Reading substitutions in a minibinder against a YgjP-like metallopeptidase

The target is a YgjP-like metallopeptidase domain-containing protein from Candidatus Uhrbacteria.

Target sequence: MTYLEHLGVRRRVIVTNERPSQLVSLSDTTLVLFVAAPLAAEASSVLARWQEREARRYLTARVRALSEKTGLMARRLSFRRQRSRWGSCNHCGDVSLNLGLMALPPELIDYVIIHELSHTKHMNHSKAFWREVQCHCPYAKRLDKALRKKRHP

Starting minibinder: MPPEEFRPRLDRLERKGGITYYHFRSPSGRTLVVPFPDSETPEQIRRVLRKLADYLPVDLGEDVERAI

The two are predicted to dock like this:
């Protein structure tokens, strides 16, 4: 375990047994992972729990902020780790976001959120859907292209 | 801070997959493993290690400078 991508920034992970198991942000580019025992499984568990908590906190706040800005509201918000997509929206307006979004730069994260929120009004990728997205995200086509180049889970 | 004999010192370097791992170890069994991608300059490495030393006990003596 060497580093992780977090909000488009590569953060170094330093591993030490100096303190009880926890994860501490030392700087914008460096995390310190404390592992009380020399068990790789414990290290992975501590990191995974931290990543999920950070993702839920950040993405919930961004969805709320973008919903206020756009007027588009999800009925429910959930989080999943998936290999096939960055997010989804069903016909009831339930939005699901991939926890892997946290590796992307904030601009791409916002694009994905606006994309899924726009599905609450336009389920298909029609002209009306893209008009909605571009109204709230002027560079949507460029961002969509950039997102497709990211190897997503 | 613990006495100096408990302060981790540079024990070995491990190079794997374009990353150099600085392994620090104390006689008491305290360890730190600090990864540096090969793209990082000596100045960037020093900056990280100095910030770490302000936060945790670690010996950044001559052995570290020679390794950088």
């Amino acid at each position: 375990m060497t580093y992780l991508e977090h909000l488009g920034v590569r953060r170094r992970v330093i591993v030490t047994n100096e303190r009880p198991s926890q994860l501490v942000s030392l700087s914008d580019t460096t995390l310190v992972l404390f592992v009380a025992a020399p068990l790789a499984a414990e290290a992975s568990s501590v990191l995974a729990r931290w990543q999920e908590r950070e993702a839920r906190r950040y993405l919930t706040a961004r969805v709320r902020a973008l919903s206020e800005k756009t007027g588009l509201m999800a009925r429910r918000l959930s989080f999943r780790r998936q290999r096939s997509r960055w997010g989804s929206c069903n016909h009831c307006g339930d939005v699901s976001l991939n926890l892997g979004l946290m590796a992307l730069p904030p601009e791409l994260i916002d694009y994905v959120i606006i994309h899924e929120l726009s599905h609450t009004k336009h389920m298909n990728h029609s002209k009306a859907f893209w008009r909605e997205v571009q109204c709230h995200c002027p560079y949507a086509k460029r961002l969509d292209k950039a997102l497709r180049k990211k190897r997503h889970p | 801070m613990p006495p100096e004999e408990f302060r981790p010192r540079l024990d070995r370097l491990e190079r794997k997959g374009g990353i150099t791992y600085y392994h620090f170890r104390s006689p008491s069994g305290r360890t730190l493993v600090v990864p540096f991608p090969d793209s990082e300059t000596p100045e960037q490495i020093r900056r990280v290690l100095r910030k770490l030393a302000d936060y945790l006990p670690v010996d950044l003596g001559e052995d570290v400078e020679r390794a950088i």

All structures and binding effects here are computed, not measured.

1. The first candidate has phenylalanine in place of Tyr21, methionine in place of Val33 and glutamine in place of Lys51. Tyr21 hydrogen-bonds to the target's Thr2, Val33 pairs backbones with its Val15, and Lys51 grazes its Leu26 and Ser27. Once these substitutions are introduced, predicted binding tightens, and this becomes the current lead. Phe21 rests on Thr2, Met33 adds side-chain packing on Val15, and Gln51 settles against Leu26. Better packing may explain the gain, but no single substitution can take the credit.

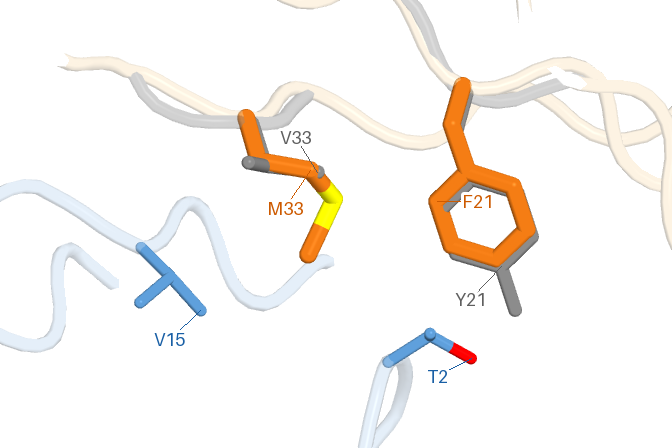
Met33 and Phe21 near the target's Thr2 and Val15, with old side chains gray, new ones orange and target residues blue. Here and below, any dashes link polar atoms that lie close in one sampled model; only those that persist from model to model count as bonds in the text.

2. Next is asparagine in place of Leu52, a helix residue lying against the target's Ile14. The model renders this binder less sticky. Asn52 only brushes the target's Ile14, Leu26 and Thr30, probably because a small polar amide is a poor match for a largely greasy patch.

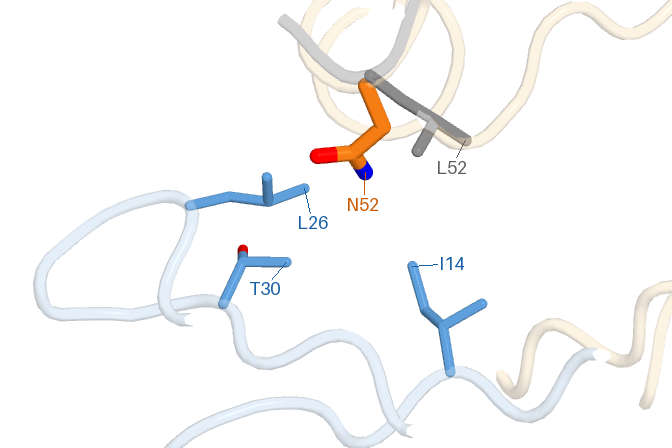
Asparagine replacing Leu52, with the target's Ile14, Leu26 and Thr30.

3. This candidate has serine in place of Arg30, tryptophan in place of Met33 and valine in place of Phe36, whose original side chains touch the target's Glu18, Val15 and Arg12, respectively. It is predicted to bind far less tightly. Ser30 trades a salt bridge to Glu18 for a hydrogen bond, Trp33 still meets Val15, and Val36 hardly reaches Arg12. Any of these could contribute.

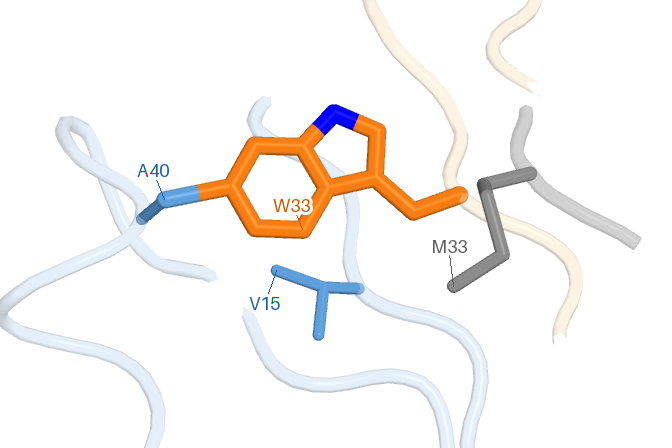
Tryptophan replacing Met33, with the target's Val15 and Ala40.

4. Now take isoleucine in place of Pro35, which nestles among the target's Thr2, Tyr3, Arg12 and Val13 and makes backbone hydrogen bonds to Tyr3 and Arg12. Owing to this substitution, the modelled complex weakens sharply. No reliable binding arrangement emerges, so I can only infer that proline's compact ring or constrained backbone matters.

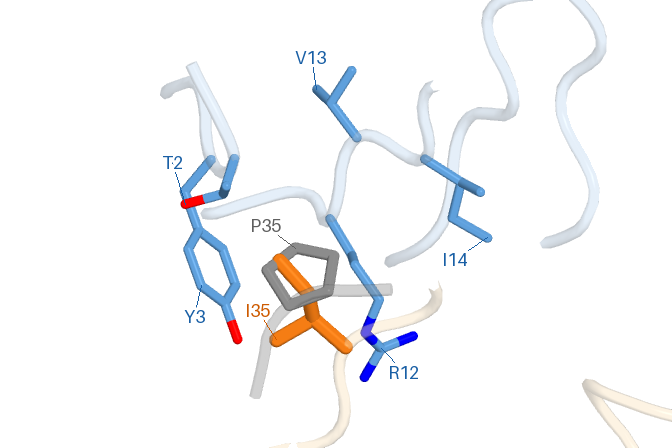
Isoleucine replacing Pro35, with the target's Thr2, Tyr3, Arg12, Val13 and Ile14.

5. Tryptophan in place of Pro35 puts an aromatic ring into that same spot by the target's Thr2 and Arg12. Adding it should make binding much weaker. Again the model cannot place the binder with confidence, which suggests that hydrophobicity cannot stand in for proline's shape.

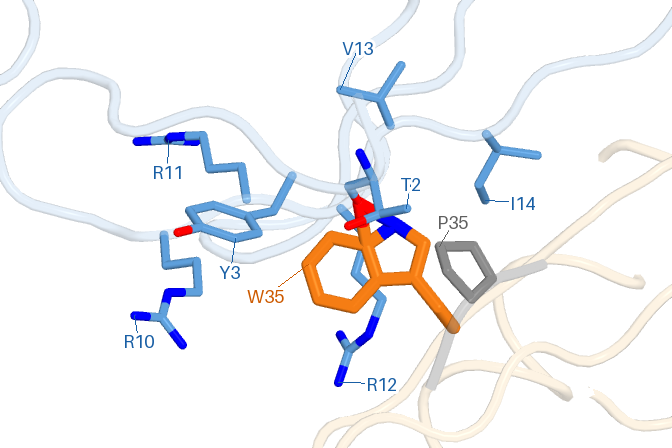
Tryptophan replacing Pro35, with the target's Thr2, Tyr3 and Arg10 through Ile14.

6. Here we have aspartate in place of Pro37, which leans on the target's Tyr3 from the end of the binder's third strand. Once it is introduced, predicted binding tightens, making this the current lead. Asp37 keeps the packing and adds a backbone hydrogen bond to Tyr3 and a salt bridge to the target's Arg10. The binder's Glu40 also hydrogen-bonds to Tyr3. Aspartate likely helps by supplying both a negative charge and the backbone NH that proline lacks.

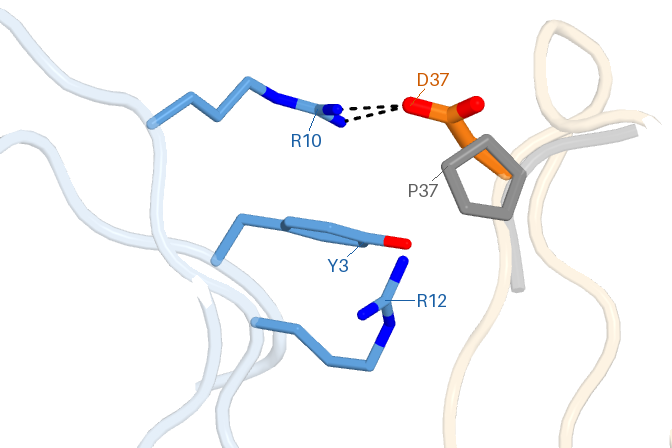
Aspartate replacing Pro37, with the target's Tyr3, Arg10 and Arg12.

7. This candidate combines methionine in place of Leu32, phenylalanine in place of Glu40 and aspartate in place of Leu52. Leu32 touches the target's Thr16, Glu40 engages its Tyr3 and Arg12, and Leu52 covers its Ile14 and Leu26. The model renders the binder far less sticky and finds no dependable placement. Removing a salt bridge and putting a charge on a hydrophobic patch are both plausible causes.

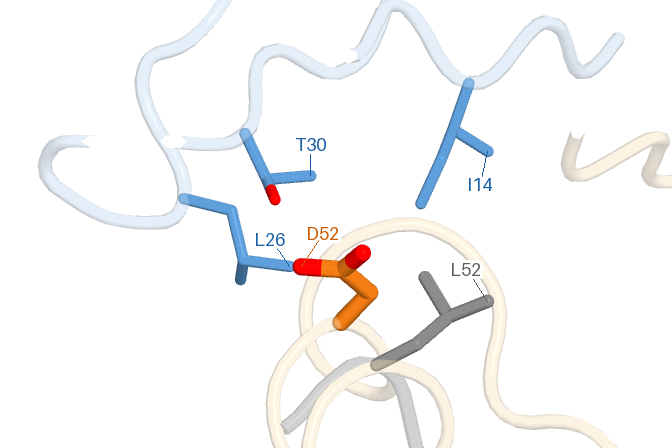
Aspartate replacing Leu52, overlaid on the earlier design's pose, with the target's Ile14, Leu26 and Thr30.

8. Next comes glutamate in place of Tyr55, a helix residue that hydrogen-bonds to the target's Arg19 and lies on its Leu26 and Phe34. The binder is predicted to hold on more tightly, and this becomes the current lead. Glu55 gives up Phe34 but packs against Leu26 and Arg19, forming a salt bridge with the latter that probably drives the gain. Elsewhere, Met33 reaches the target's Ala40, Val48 its Thr30 and Gln51 its Ser27.

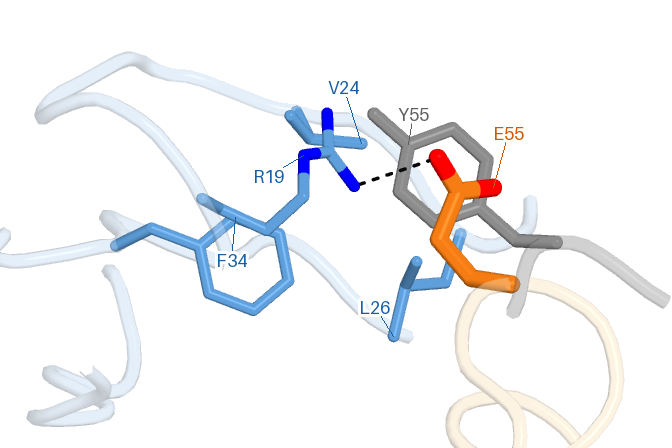
Glutamate replacing Tyr55, with the target's Arg19, Val24, Leu26 and Phe34.

9. Consider threonine in place of Ile19, glutamate in place of Val48 and threonine in place of Gln51. Ile19 touches the target's Thr2, Val48 packs against its Arg12 and Thr30, and Gln51 hydrogen-bonds to its Ser27 and Thr30. Owing to these substitutions, the computed complex weakens greatly. Thr19 and Glu48 only skim the surface, Thr51 has no lasting contact, and Leu52 leaves the target's Leu26 and Phe34. The helix seems less well seated, though the blame cannot be divided.

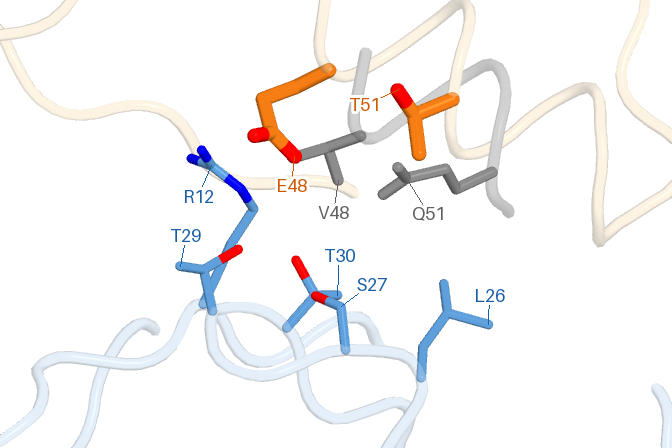
Glu48 and Thr51, with the target's Arg12, Leu26, Ser27, Thr29 and Thr30.

10. This candidate has arginine in place of Met33, valine in place of Glu40 and tyrosine in place of Leu52. The originals contact the target's Val15 and Ala40, its Tyr3 and Arg12, and its Ile14, Leu26 and Phe34, respectively. Adding these should make binding much weaker. The predicted placement is too uncertain to read contacts from, but lost charge pairing and disturbed packing are reasonable suspects.

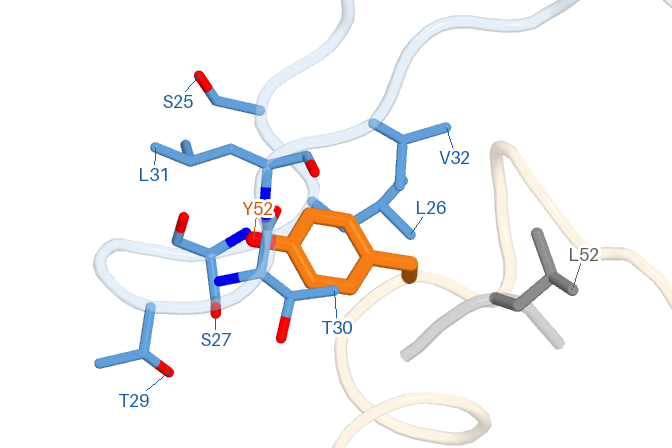
Tyrosine replacing Leu52, overlaid on the earlier design's pose, with the target's Leu26, Ser27, Thr30 and neighbors.

11. Arginine in place of Glu55 reverses the charge on the residue paired with the target's Arg19. Once it is introduced, predicted binding weakens. Arg55 still touches the target's Leu26 but loses Arg19, as one would expect of like charges.

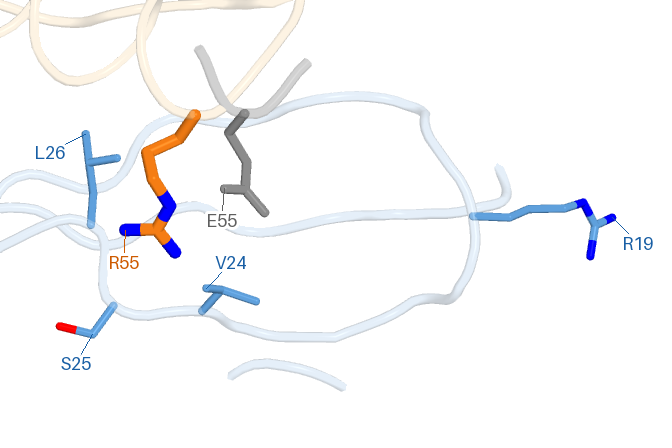
Arginine replacing Glu55, with the target's Arg19, Val24, Ser25 and Leu26.

12. Now combine tyrosine in place of Met33, arginine in place of Glu55 and isoleucine in place of Leu56. Met33 touches the target's Val15 and Ala40, Glu55 its Arg19 and Leu26, and Leu56 its Arg19 and Phe34. The model renders this binder far less sticky. Tyr33 loses Ala40, and neither Arg55 nor Ile56 meets Arg19. The drop exceeds that with Arg55 alone, so at least one of the other substitutions probably adds to it.

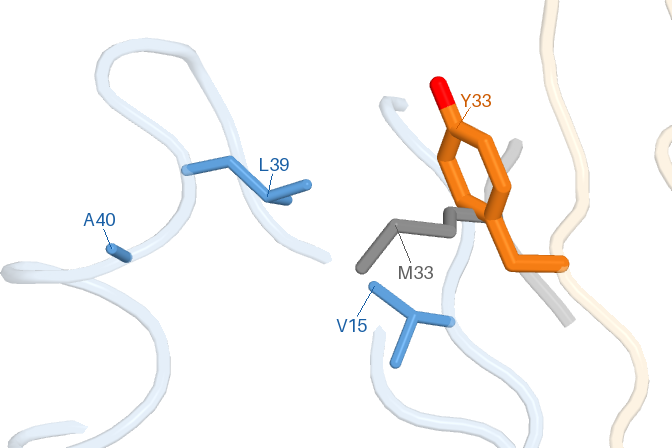
Tyrosine replacing Met33, with the target's Val15, Leu39 and Ala40.

13. Try glutamine in place of Met33, the strand residue spanning the target's Val15 and Ala40. The binder is predicted to bind less tightly. Gln33 preserves the backbone pairing but packs on neither residue. The two side chains are similar in length, so methionine's nonpolar character likely matters.

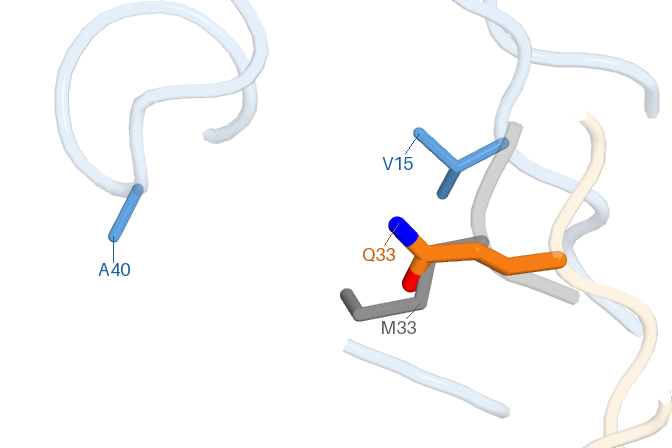
Glutamine replacing Met33, with the target's Val15 and Ala40.

14. Aspartate in place of Glu40 shortens the loop residue that hydrogen-bonds to the target's Tyr3 and forms a salt bridge with its Arg12. Owing to this substitution, the modelled complex weakens markedly. Asp40 keeps both interactions, so its own contacts do not explain the result. Met33, Val48 and Gln51 each lose a contact, perhaps because the shorter reach shifts the binder.

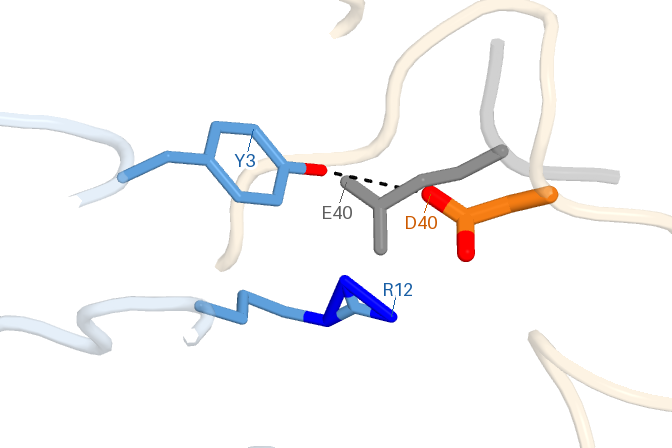
Aspartate replacing Glu40, with the target's Tyr3 and Arg12.

15. This candidate has phenylalanine in place of Leu32, tyrosine in place of Phe36 and tyrosine in place of Leu52. The originals pack on the target's Thr16, its Arg12, and its Ile14, Leu26 and Phe34, respectively. Adding these should make binding far weaker. Phe32 picks up the target's Glu18, but Tyr36 barely meets Arg12, and Tyr52 leaves the hydrophobic patch for the target's Ser27. That departure is a likely contributor, although it is not isolated here.

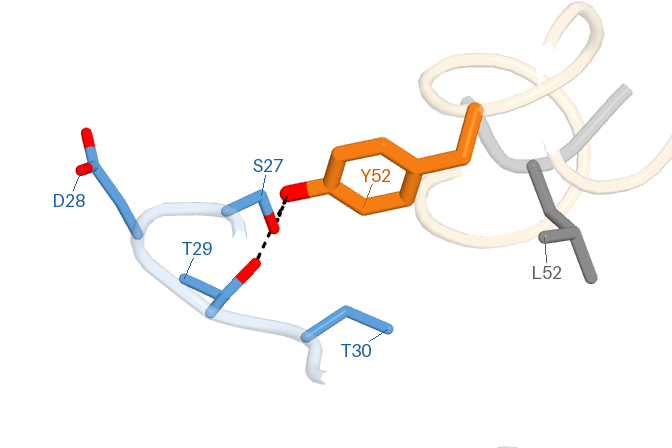
Tyrosine replacing Leu52, with the old binder overlaid on the new pose, near the target's Ser27 through Thr30.

16. Next is valine in place of Ile19, which rests on the target's Thr2 from the binder's second strand. Once it is introduced, predicted binding is about the same, and the current lead stays. Val19 keeps the contact, so isoleucine's extra carbon seems dispensable.

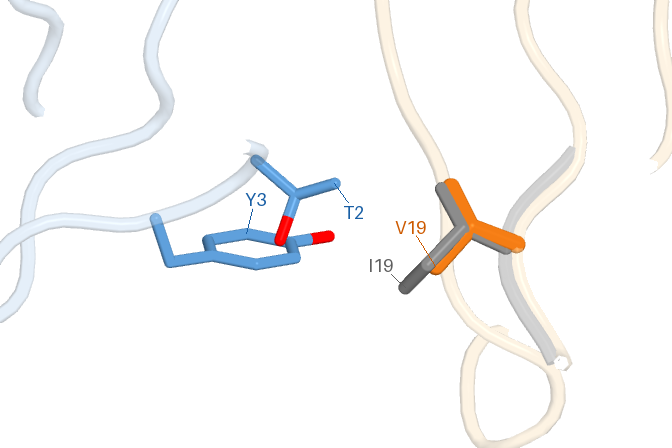
Valine replacing Ile19, with the target's Thr2 and Tyr3.

17. Glutamine in place of Glu55 neutralizes the partner of the target's Arg19 while keeping its size. The model renders the binder much less sticky. Gln55 retains the target's Leu26 but loses Arg19, which points to the negative charge as the useful feature. The contacts do not clearly explain why it fares worse than arginine.

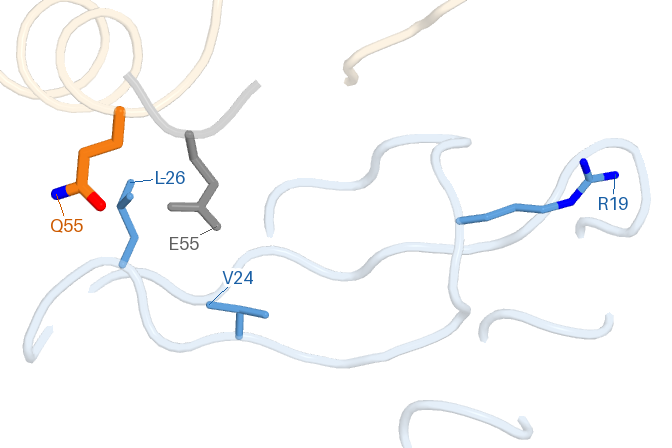
Glutamine replacing Glu55, with the target's Arg19, Val24 and Leu26.

18. Here is arginine in place of Phe36, whose ring lies against the target's Arg12. The binder is predicted to bind less tightly. Arg36 makes only glancing contact with the target's Tyr3 and Arg12. Valine and tyrosine also sat loosely here in combined candidates, so phenylalanine's particular fit may matter alongside any charge repulsion.

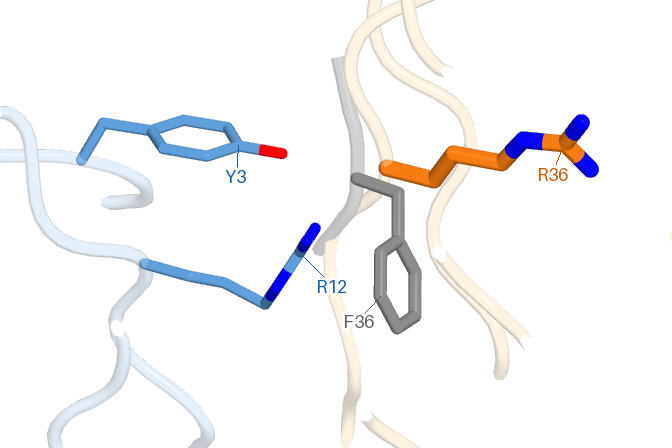
Arginine replacing Phe36, with the target's Tyr3 and Arg12.

19. Take phenylalanine in place of Met33, which touches the target's Val15 and Ala40. Owing to this substitution, the computed complex weakens substantially. Phe33 keeps Val15 but misses Ala40, and Gln51 loses its hydrogen bonds to the target's Ser27 and Thr30. A rigid ring probably fits less well than a flexible chain, consistent with the tryptophan and tyrosine candidates.

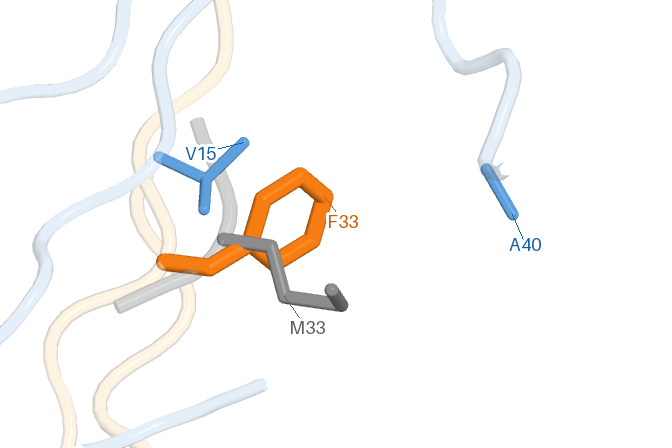
Phenylalanine replacing Met33, with the target's Val15 and Ala40.

The best design overall is candidate 8, carrying Phe21, Met33, Asp37, Gln51 and Glu55. Its interface is modelled with confidence, and its predicted binding is far better than the starting design's.

Final sequence: MPPEEFRPRLDRLERKGGITFYHFRSPSGRTLMVPFDDSETPEQIRRVLRQLADELPVDLGEDVERAI

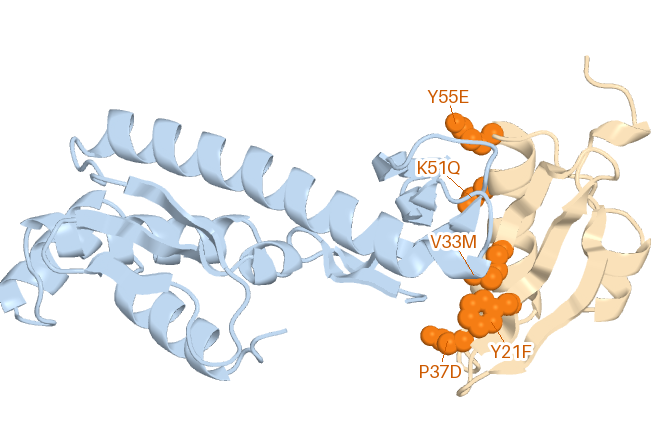
The final complex, with the target pale blue, the binder pale orange and side chains that differ from the start as orange spheres.

For this target, the predictions favor a binder strand whose backbone pairs with the target's Val15 and Asn17, carrying a flexible nonpolar methionine at 33, proline at 35 and phenylalanine at 36. They favor acids facing the target's arginines: Asp37 for Arg10, the longer Glu40 for Arg12 and Glu55 for Arg19. On the binder's helix, they prefer Leu52 over the target's Ile14, Leu26 and Phe34, with weaker evidence for keeping Val48 and Gln51. Binder position 19 accepts isoleucine or valine. They disfavor aromatic or polar residues at 33, isoleucine or tryptophan at 35, arginine at 36, a shorter acid at 40, polar residues at 52 and loss of the negative charge at 55.